# Side-chain swaps in a minibinder against a bacterial diguanylate cyclase

The site on this bacterial diguanylate cyclase posed a problem of mixed chemistry. Its helices presented a nonpolar patch of leucine, isoleucine, valine and alanine, bordered by a tyrosine and by both acidic and basic side chains. A binder had to cover the greasy surface while accommodating charged groups that are costly to strip of water.

Target sequence: MIVAPTPPNEEERLGALRGFDILDTPAEKAFDDLVRLALYICETPIAAVSFVDKDRQWFKSKVGWGVPETKRDISFCAHAITLPNETLIVPDASLDARFSDNPLVTGEPKIRFYAGAPLVTEDGYVLGTLCVIDHVPKELTAAQTKALEVLRNQVMRELELHRKNLELAEANKKLEQARLDLSEEDTRH

Starting minibinder, 67 residues: MRSREYISSGELSKLVAFMEAFHAADREGGAYESQEAFERFRRATHNEELYEVFYDFYEENEARLRR

Predicted complex (target, then binder):
Amino acid sequence: MIVAPTPPNEEERLGALRGFDILDTPAEKAFDDLVRLALYICETPIAAVSFVDKDRQWFKSKVGWGVPETKRDISFCAHAITLPNETLIVPDASLDARFSDNPLVTGEPKIRFYAGAPLVTEDGYVLGTLCVIDHVPKELTAAQTKALEVLRNQVMRELELHRKNLELAEANKKLEQARLDLSEEDTRH
Amino acid sequence: MRSREYISSGELSKLVAFMEAFHAADREGGAYESQEAFERFRRATHNEELYEVFYDFYEENEARLRR
């Protein structure tokens, strides 16, 4: 098993990830719908939106995957984030030197096929992937690969919308607090 | 002059409904219902890139559903 290298901009990457305030948030229909579309189009039993934190891979959305997170060192996604401009495709993980003795390949869930399209911010930071996974070796068609990447772009749109909504909520909270502070001053007089 | 960058919650729901109908028809051989769901998505979507991707998927798999 080869542990993925730490990206050279890892501190900035983690800052960008945390700036979205997405980790450990409840499930959201938009992400679940995008994951289900990836699963249906690529015809895989497993699909997910995952984020690579400092020490873990955390799943914002998943189908066919039984745990909310894994260690970063065993994740396929940690390799995918080192490739900001391409989908990481592993047709058969048992034949890949990076993964052939990975516990997720040699034990449950016995991963064979992985494709992970990177979630890239406007500033170029890679936060995680939209990925599809199978227990048998597989090749995606050109149409399936394009679909995964189009869906990845929509995951990034949803993530940016999530951040914008948080920014608006914070601005509204500050305005409401300022209004209450003025009201309290008037009451004293 | 379609917006190409955003998919609304309603558009996503219609696409999911299409894909679920497609999957169900693949088990039962009923292509009619999946075509109708896709036509509803097609009329509602403003995302040209996504439309083309899922239309191509439908075309590639149409013969499988007819059987």

All structures and binding effects described here were predicted by computation, and none was measured in a laboratory.

In the starting model, Leu12, Leu15, Val16 and Met19 of the binder's first helix lay along the target from Ala30 to Ile41. From its third helix, Leu50, Val53, Phe54 and Phe57 covered target residues including Ile41, Ala147, Val150 and Leu151. In each trial, a script applied one or more swaps to the baseline, the best binder so far.

## Trial 1: Val16Ala/Phe57Tyr

Val16Ala/Phe57Tyr ranked lower than the starting design and was dropped. Binder Val16 had rested against target Asp33 and Leu37, and binder Phe57 against target Ile41. Alanine offers less nonpolar surface, while tyrosine adds a hydroxyl that needs a partner. Either could have hurt, but the variant could not be placed reliably on the target.

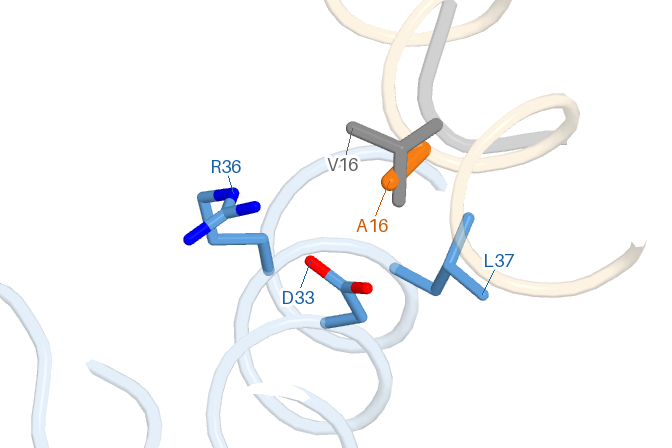
Val16Ala is shown near target Asp33, Arg36 and Leu37, with the old side chain in gray, the new one in orange and the target's residues in blue. The close-ups each come from a single predicted structure, whose polar contacts are dashed; the text goes by what most predictions agree on, which may be fewer bonds.

## Trial 2: Ser13Leu

Ser13Leu was predicted to destabilize the complex severely, so the baseline stood. The serine, on the binder's first helix, had made a hydrogen bond to target Lys29. Leucine cannot form that bond, a plausible cause of the drop, although no dependable model of the variant emerged.

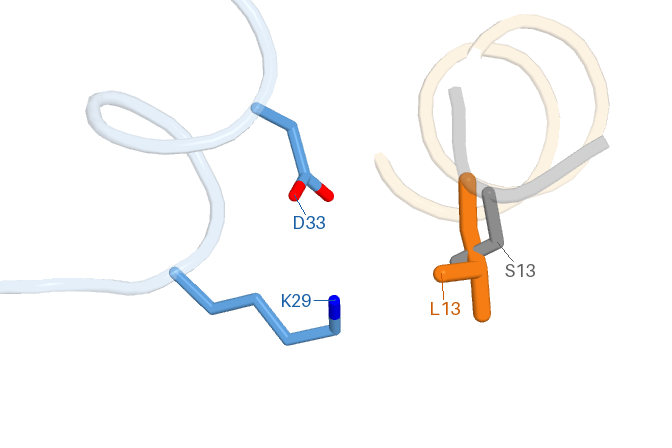
Ser13Leu is shown with target Lys29 and Asp33.

## Trial 3: Arg64Gln

With Arg64Gln, the design ranked far lower and was discarded. Arg64, near the end of the binder's third helix, had formed a salt bridge with Glu43 in a target loop. Glutamine is shorter and uncharged, which suggested that the charge pair mattered. Its own contacts remained uncertain.

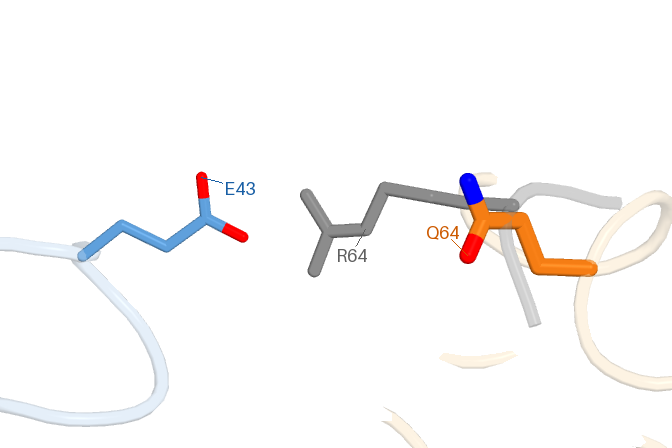
Arg64Gln is shown beside target Glu43, with the variant laid onto the earlier design's pose.

## Trial 4: Glu20Arg

Glu20Arg was predicted to stabilize the complex and entered the baseline. On the binder's first helix, the glutamate had formed a salt bridge with target Arg36 and leaned on target Tyr40. Arginine kept the contact with Tyr40 and added a hydrogen bond to it, while bringing a like charge close to Arg36. Better engagement of the tyrosine may have outweighed that repulsion, which water can soften at the edge of an interface.

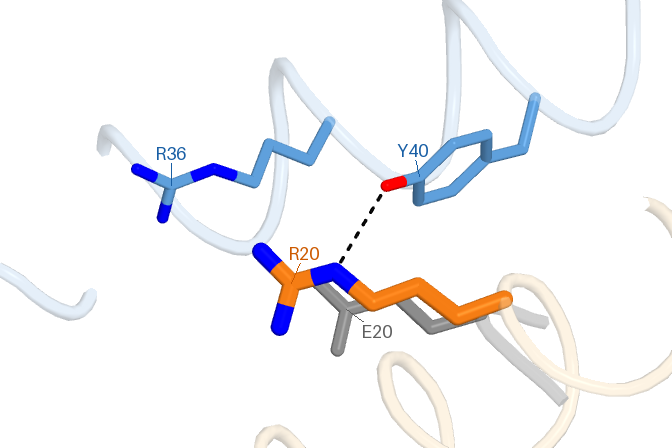
Glu20Arg is shown with target Arg36 and Tyr40.

## Trial 5: Ser8Thr/Val16Asp/Met19Leu

The combination Ser8Thr/Val16Asp/Met19Leu ranked far below the baseline and was not kept. Ser8, in a binder loop, had no steady partner, whereas binder Val16 and Met19 together had covered target Asp33, Leu37, Tyr40 and Ile41. Aspartate would put a negative charge beside Asp33, and leucine lacks methionine's reach. With three swaps and no trustworthy pose, the blame could not be assigned.

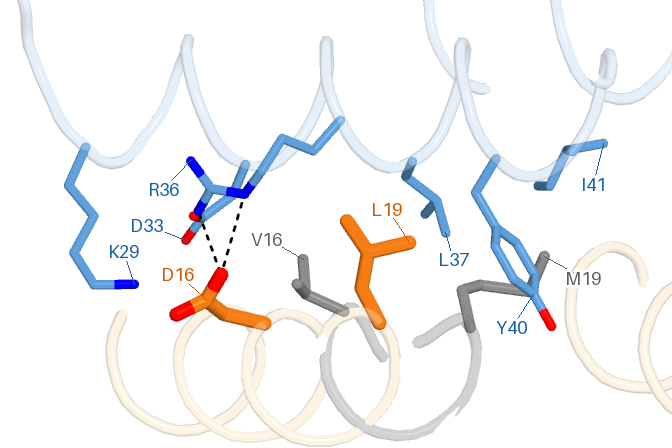
Met19Leu and Val16Asp are shown with target Lys29, Asp33, Arg36, Leu37, Tyr40 and Ile41.

## Trial 6: Met1Thr/Leu15Phe/Asn47Asp

Met1Thr/Leu15Phe/Asn47Asp was predicted to destabilize the complex greatly, leaving the baseline unchanged. In the binder's loops, Met1 had made no lasting contact and Asn47 had only grazed target Gln154 and Arg157. Binder Leu15 had sat against target Leu37, where a bulky ring might not fit. That remained a guess, because the swaps came together and the variant's placement was unresolved.

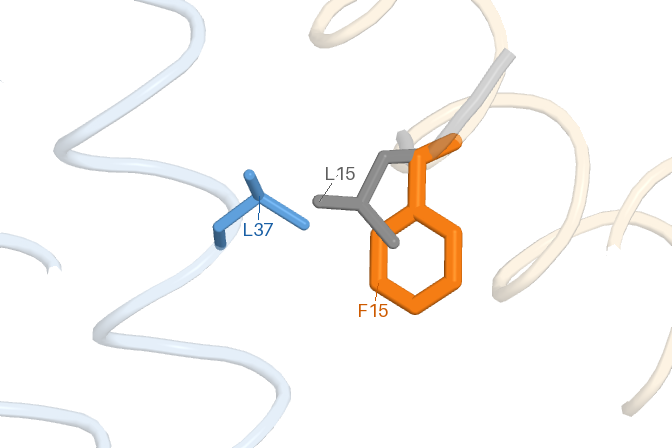
Leu15Phe is shown next to target Leu37.

## Trial 7: Leu12Val/Phe54Ala/Tyr55Arg

Leu12Val/Phe54Ala/Tyr55Arg ranked higher, and all three swaps were carried forward. Binder Leu12 had touched target Ala30, Asp33 and Leu34, of which the smaller valine kept only Leu34. On the binder's third helix, Ala54 gave up phenylalanine's contacts with target Ile41 and Leu151, and position 55 had no consistent partner before or after. Elsewhere, binder Glu60 gained a hydrogen bond to target Thr141.

The lost packing did not explain the gain. Smaller side chains may have let the helices settle differently, but no single swap could be credited.

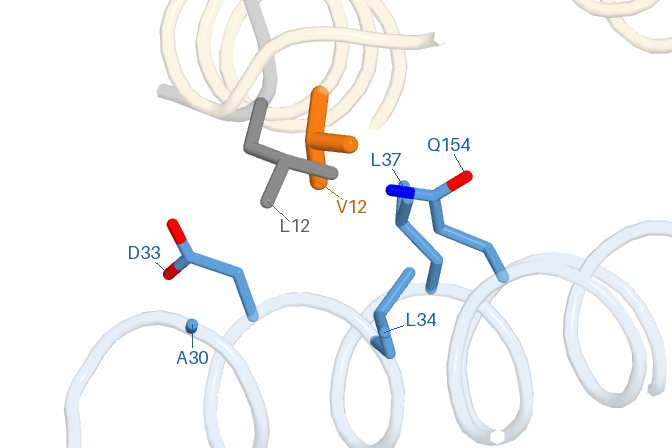
Leu12Val is shown among target Ala30, Asp33, Leu34, Leu37 and Gln154.

## Trial 8: Ser8Thr

On its own, Ser8Thr ranked far lower and was set aside. This binder loop residue had no regular contact with the target, yet the variant yielded no reliable pose. The contacts offered no explanation, though threonine's branched side chain might have restricted the shape of the loop.

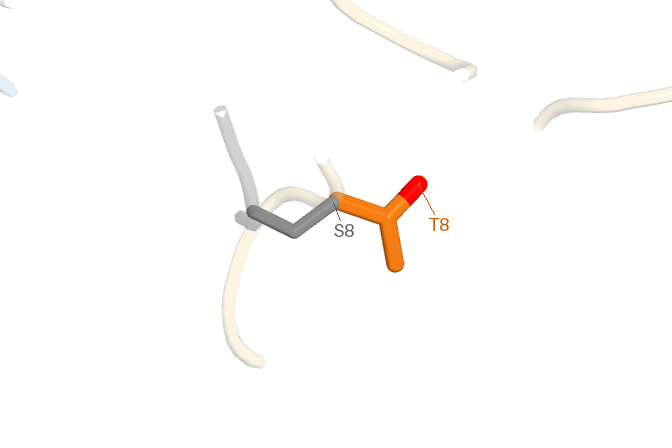
Ser8Thr is shown with the variant laid onto the earlier design's pose and no target residue near enough to draw.

## Trial 9: Val16Ala/Leu50Phe/Glu52Leu

Together, Val16Ala/Leu50Phe/Glu52Leu were predicted to destabilize the complex, and the baseline stayed. Binder Ala16 met target Tyr40 in place of Asp33 and Leu37. On the binder's third helix, Phe50 reached target Val150, Leu151 and Gln154, where leucine had by then only brushed Val150, and Leu52 lost glutamate's faint contact with target Lys146.

The binder also shifted. Its Phe57 picked up target Ala143 and Gln144, and its Glu60 bonded to the backbone of Ala143. It lost hydrogen bonds to target Lys29 and Gln154, and its Met19 left target Leu37. Uncovering Leu37 may have cost more than the new contacts returned.

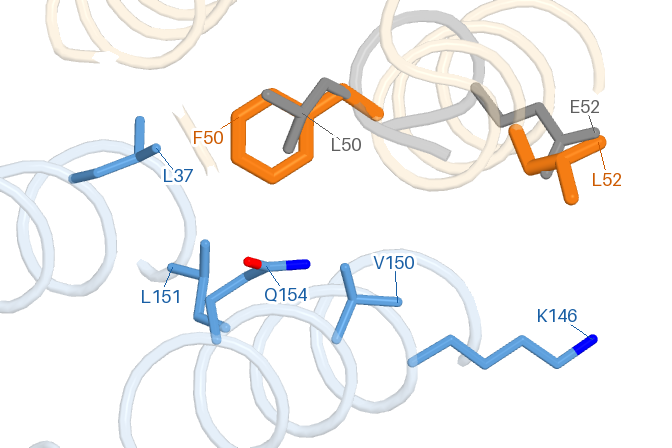
Leu50Phe and Glu52Leu are shown with target Leu37, Lys146, Val150, Leu151 and Gln154.

## Trial 10: Met19Leu

Met19Leu alone ranked far lower and was not adopted. On the binder's first helix, methionine had spanned target Leu37, Tyr40 and Ile41, but leucine missed Leu37. Binder Ser13 also lost its hydrogen bond to target Lys29, while binder Tyr6 gained one to target Glu158. Both side chains are nonpolar, so methionine's length and flexibility probably made the difference.

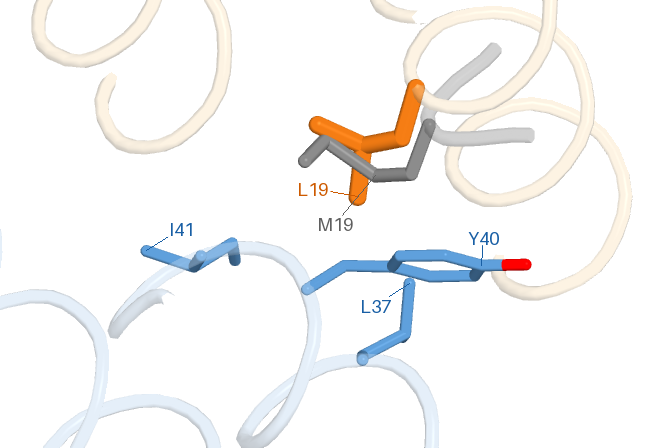
Met19Leu is shown against target Leu37, Tyr40 and Ile41.

## Trial 11: Ile7Leu/Phe57Met

Ile7Leu/Phe57Met was predicted to destabilize the complex sharply and was rejected. Ile7, in a binder loop, had lain against target Gln154 and made a backbone hydrogen bond with it, while binder Phe57 had covered target Ile41. Both swaps preserved nonpolar character, hinting that shape mattered at one position or both, but no credible pose was available to check this.

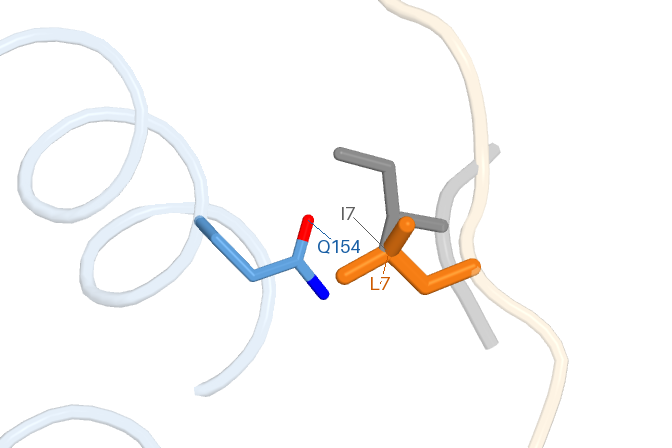
Ile7Leu is shown near target Gln154, with the variant laid onto the earlier design's pose.

## Trial 12: Phe57Lys

The Phe57Lys variant ranked far lower and did not replace the baseline. Lysine abandoned the ring's contact with target Ile41 for a salt bridge with target Glu43, and the binder moved. New contacts formed with target Asp33, Lys146 and Ala147, but binder Val53 came off target Ala147 and Val150, and binder Glu60 lost target Thr141. An added charge pair apparently could not make up for the third helix's original nonpolar seating.

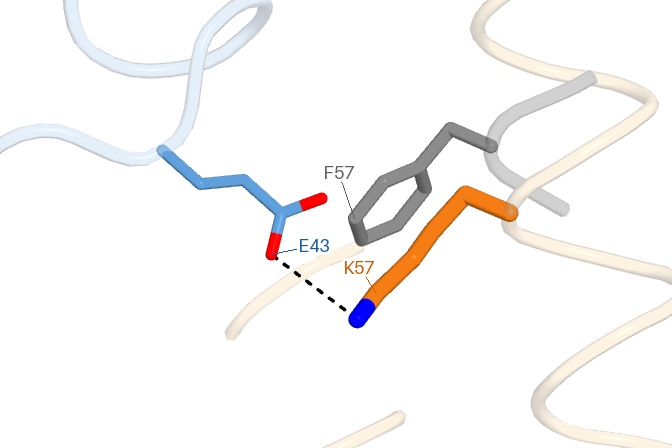
Phe57Lys is shown with target Glu43, with the old binder laid onto the new pose.

## Trial 13: Leu50Phe

By itself, Leu50Phe was predicted to stabilize the complex, and it joined the baseline. Where leucine had scarcely reached target Val150, the ring lay against both Val150 and Gln154, probably filling spare room. Binder Asp56 also gained contact with target Ala143. Meanwhile, binder Ser13 lost its bond to target Lys29, and binder Arg20 no longer sat near target Arg36 or pressed against Tyr40. The result suggested that the drop in trial 9 arose from the companion swaps or from the combination.

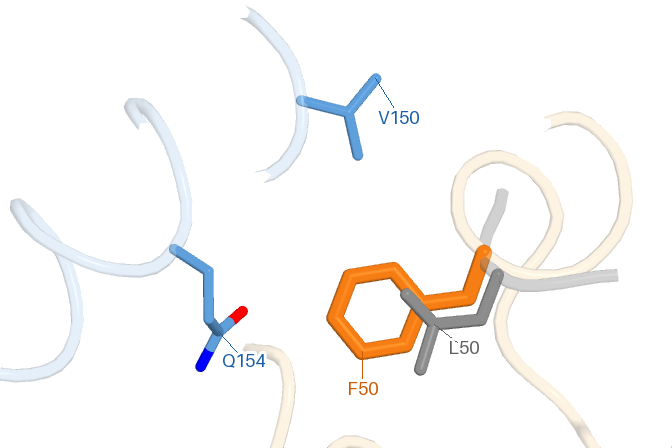
Leu50Phe is shown with target Val150 and Gln154.

## Trial 14: Lys14Leu/His23Lys

Lys14Leu/His23Lys ranked higher and became the baseline. Both positions lay on the binder's first helix. Position 14 had no steady contact in either form, and Lys23 kept histidine's packing against target Tyr40 but not its hydrogen bond. Binder Ser13 regained target Lys29, binder Arg20 returned near target Arg36, binder Val12 traded target Leu34 and Gln154 for Asp33, and binder Asp56 left target Ala143.

These mixed changes did not clearly explain the gain. An effect on the helix itself was possible, but neither swap was tested alone.

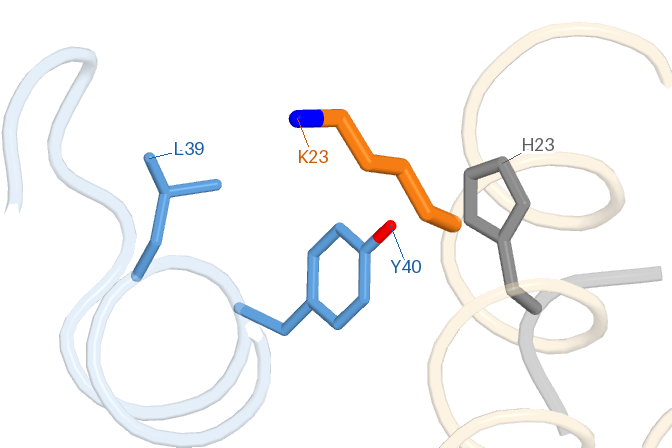
His23Lys is shown beside target Leu39 and Tyr40.

## Trial 15: Val16Asp

Val16Asp was predicted to destabilize the complex strongly and was dropped. The binder's valine had covered target Asp33 and Leu37, and the variant found no convincing placement. A carboxylate there would likely be repelled by the first and poorly hydrated against the second.

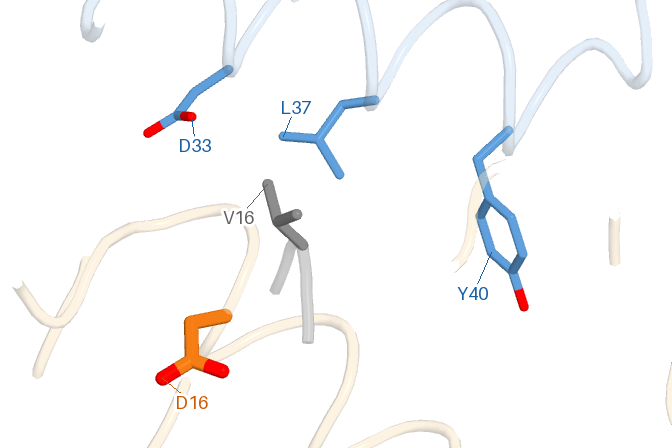
Val16Asp is shown with target Asp33, Leu37 and Tyr40.

## The resulting design

The best design carried Leu12Val/Lys14Leu/Glu20Arg/His23Lys/Leu50Phe/Phe54Ala/Tyr55Arg. It ranked far higher than the start, and its interface was predicted with confidence.

Final sequence: MRSREYISSGEVSLLVAFMRAFKAADREGGAYESQEAFERFRRATHNEEFYEVARDFYEENEARLRR

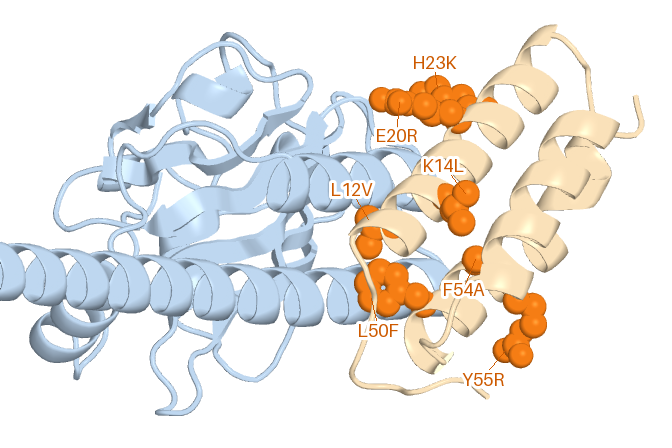
The whole final complex is shown with the target in pale blue, the binder in pale orange and the side chains that differ from the start as orange spheres.

## What this target wanted from a binder

The predictions favored well-fitted nonpolar cover for target Leu37, Tyr40 and Ile41. The binder supplied it with leucine at 15, valine at 16, a long, flexible methionine at 19 and phenylalanine at 57. Around target Val150, they favored an aromatic ring at binder position 50, alongside Val53. The ring at binder position 54 was dispensable, at least with its accompanying swaps.

At the rim, the preferred binder had Ser13 near target Lys29, Arg20 bonded to target Tyr40, and Arg64 paired with target Glu43.

The predictions disfavored aspartate at binder position 16, lysine at 57, leucine at 13 or 19, glutamine at 64, and even threonine at loop position 8. Salt bridges alone were a poor guide, since one design ranked higher after losing one, and another ranked far lower after gaining one at the expense of nonpolar packing.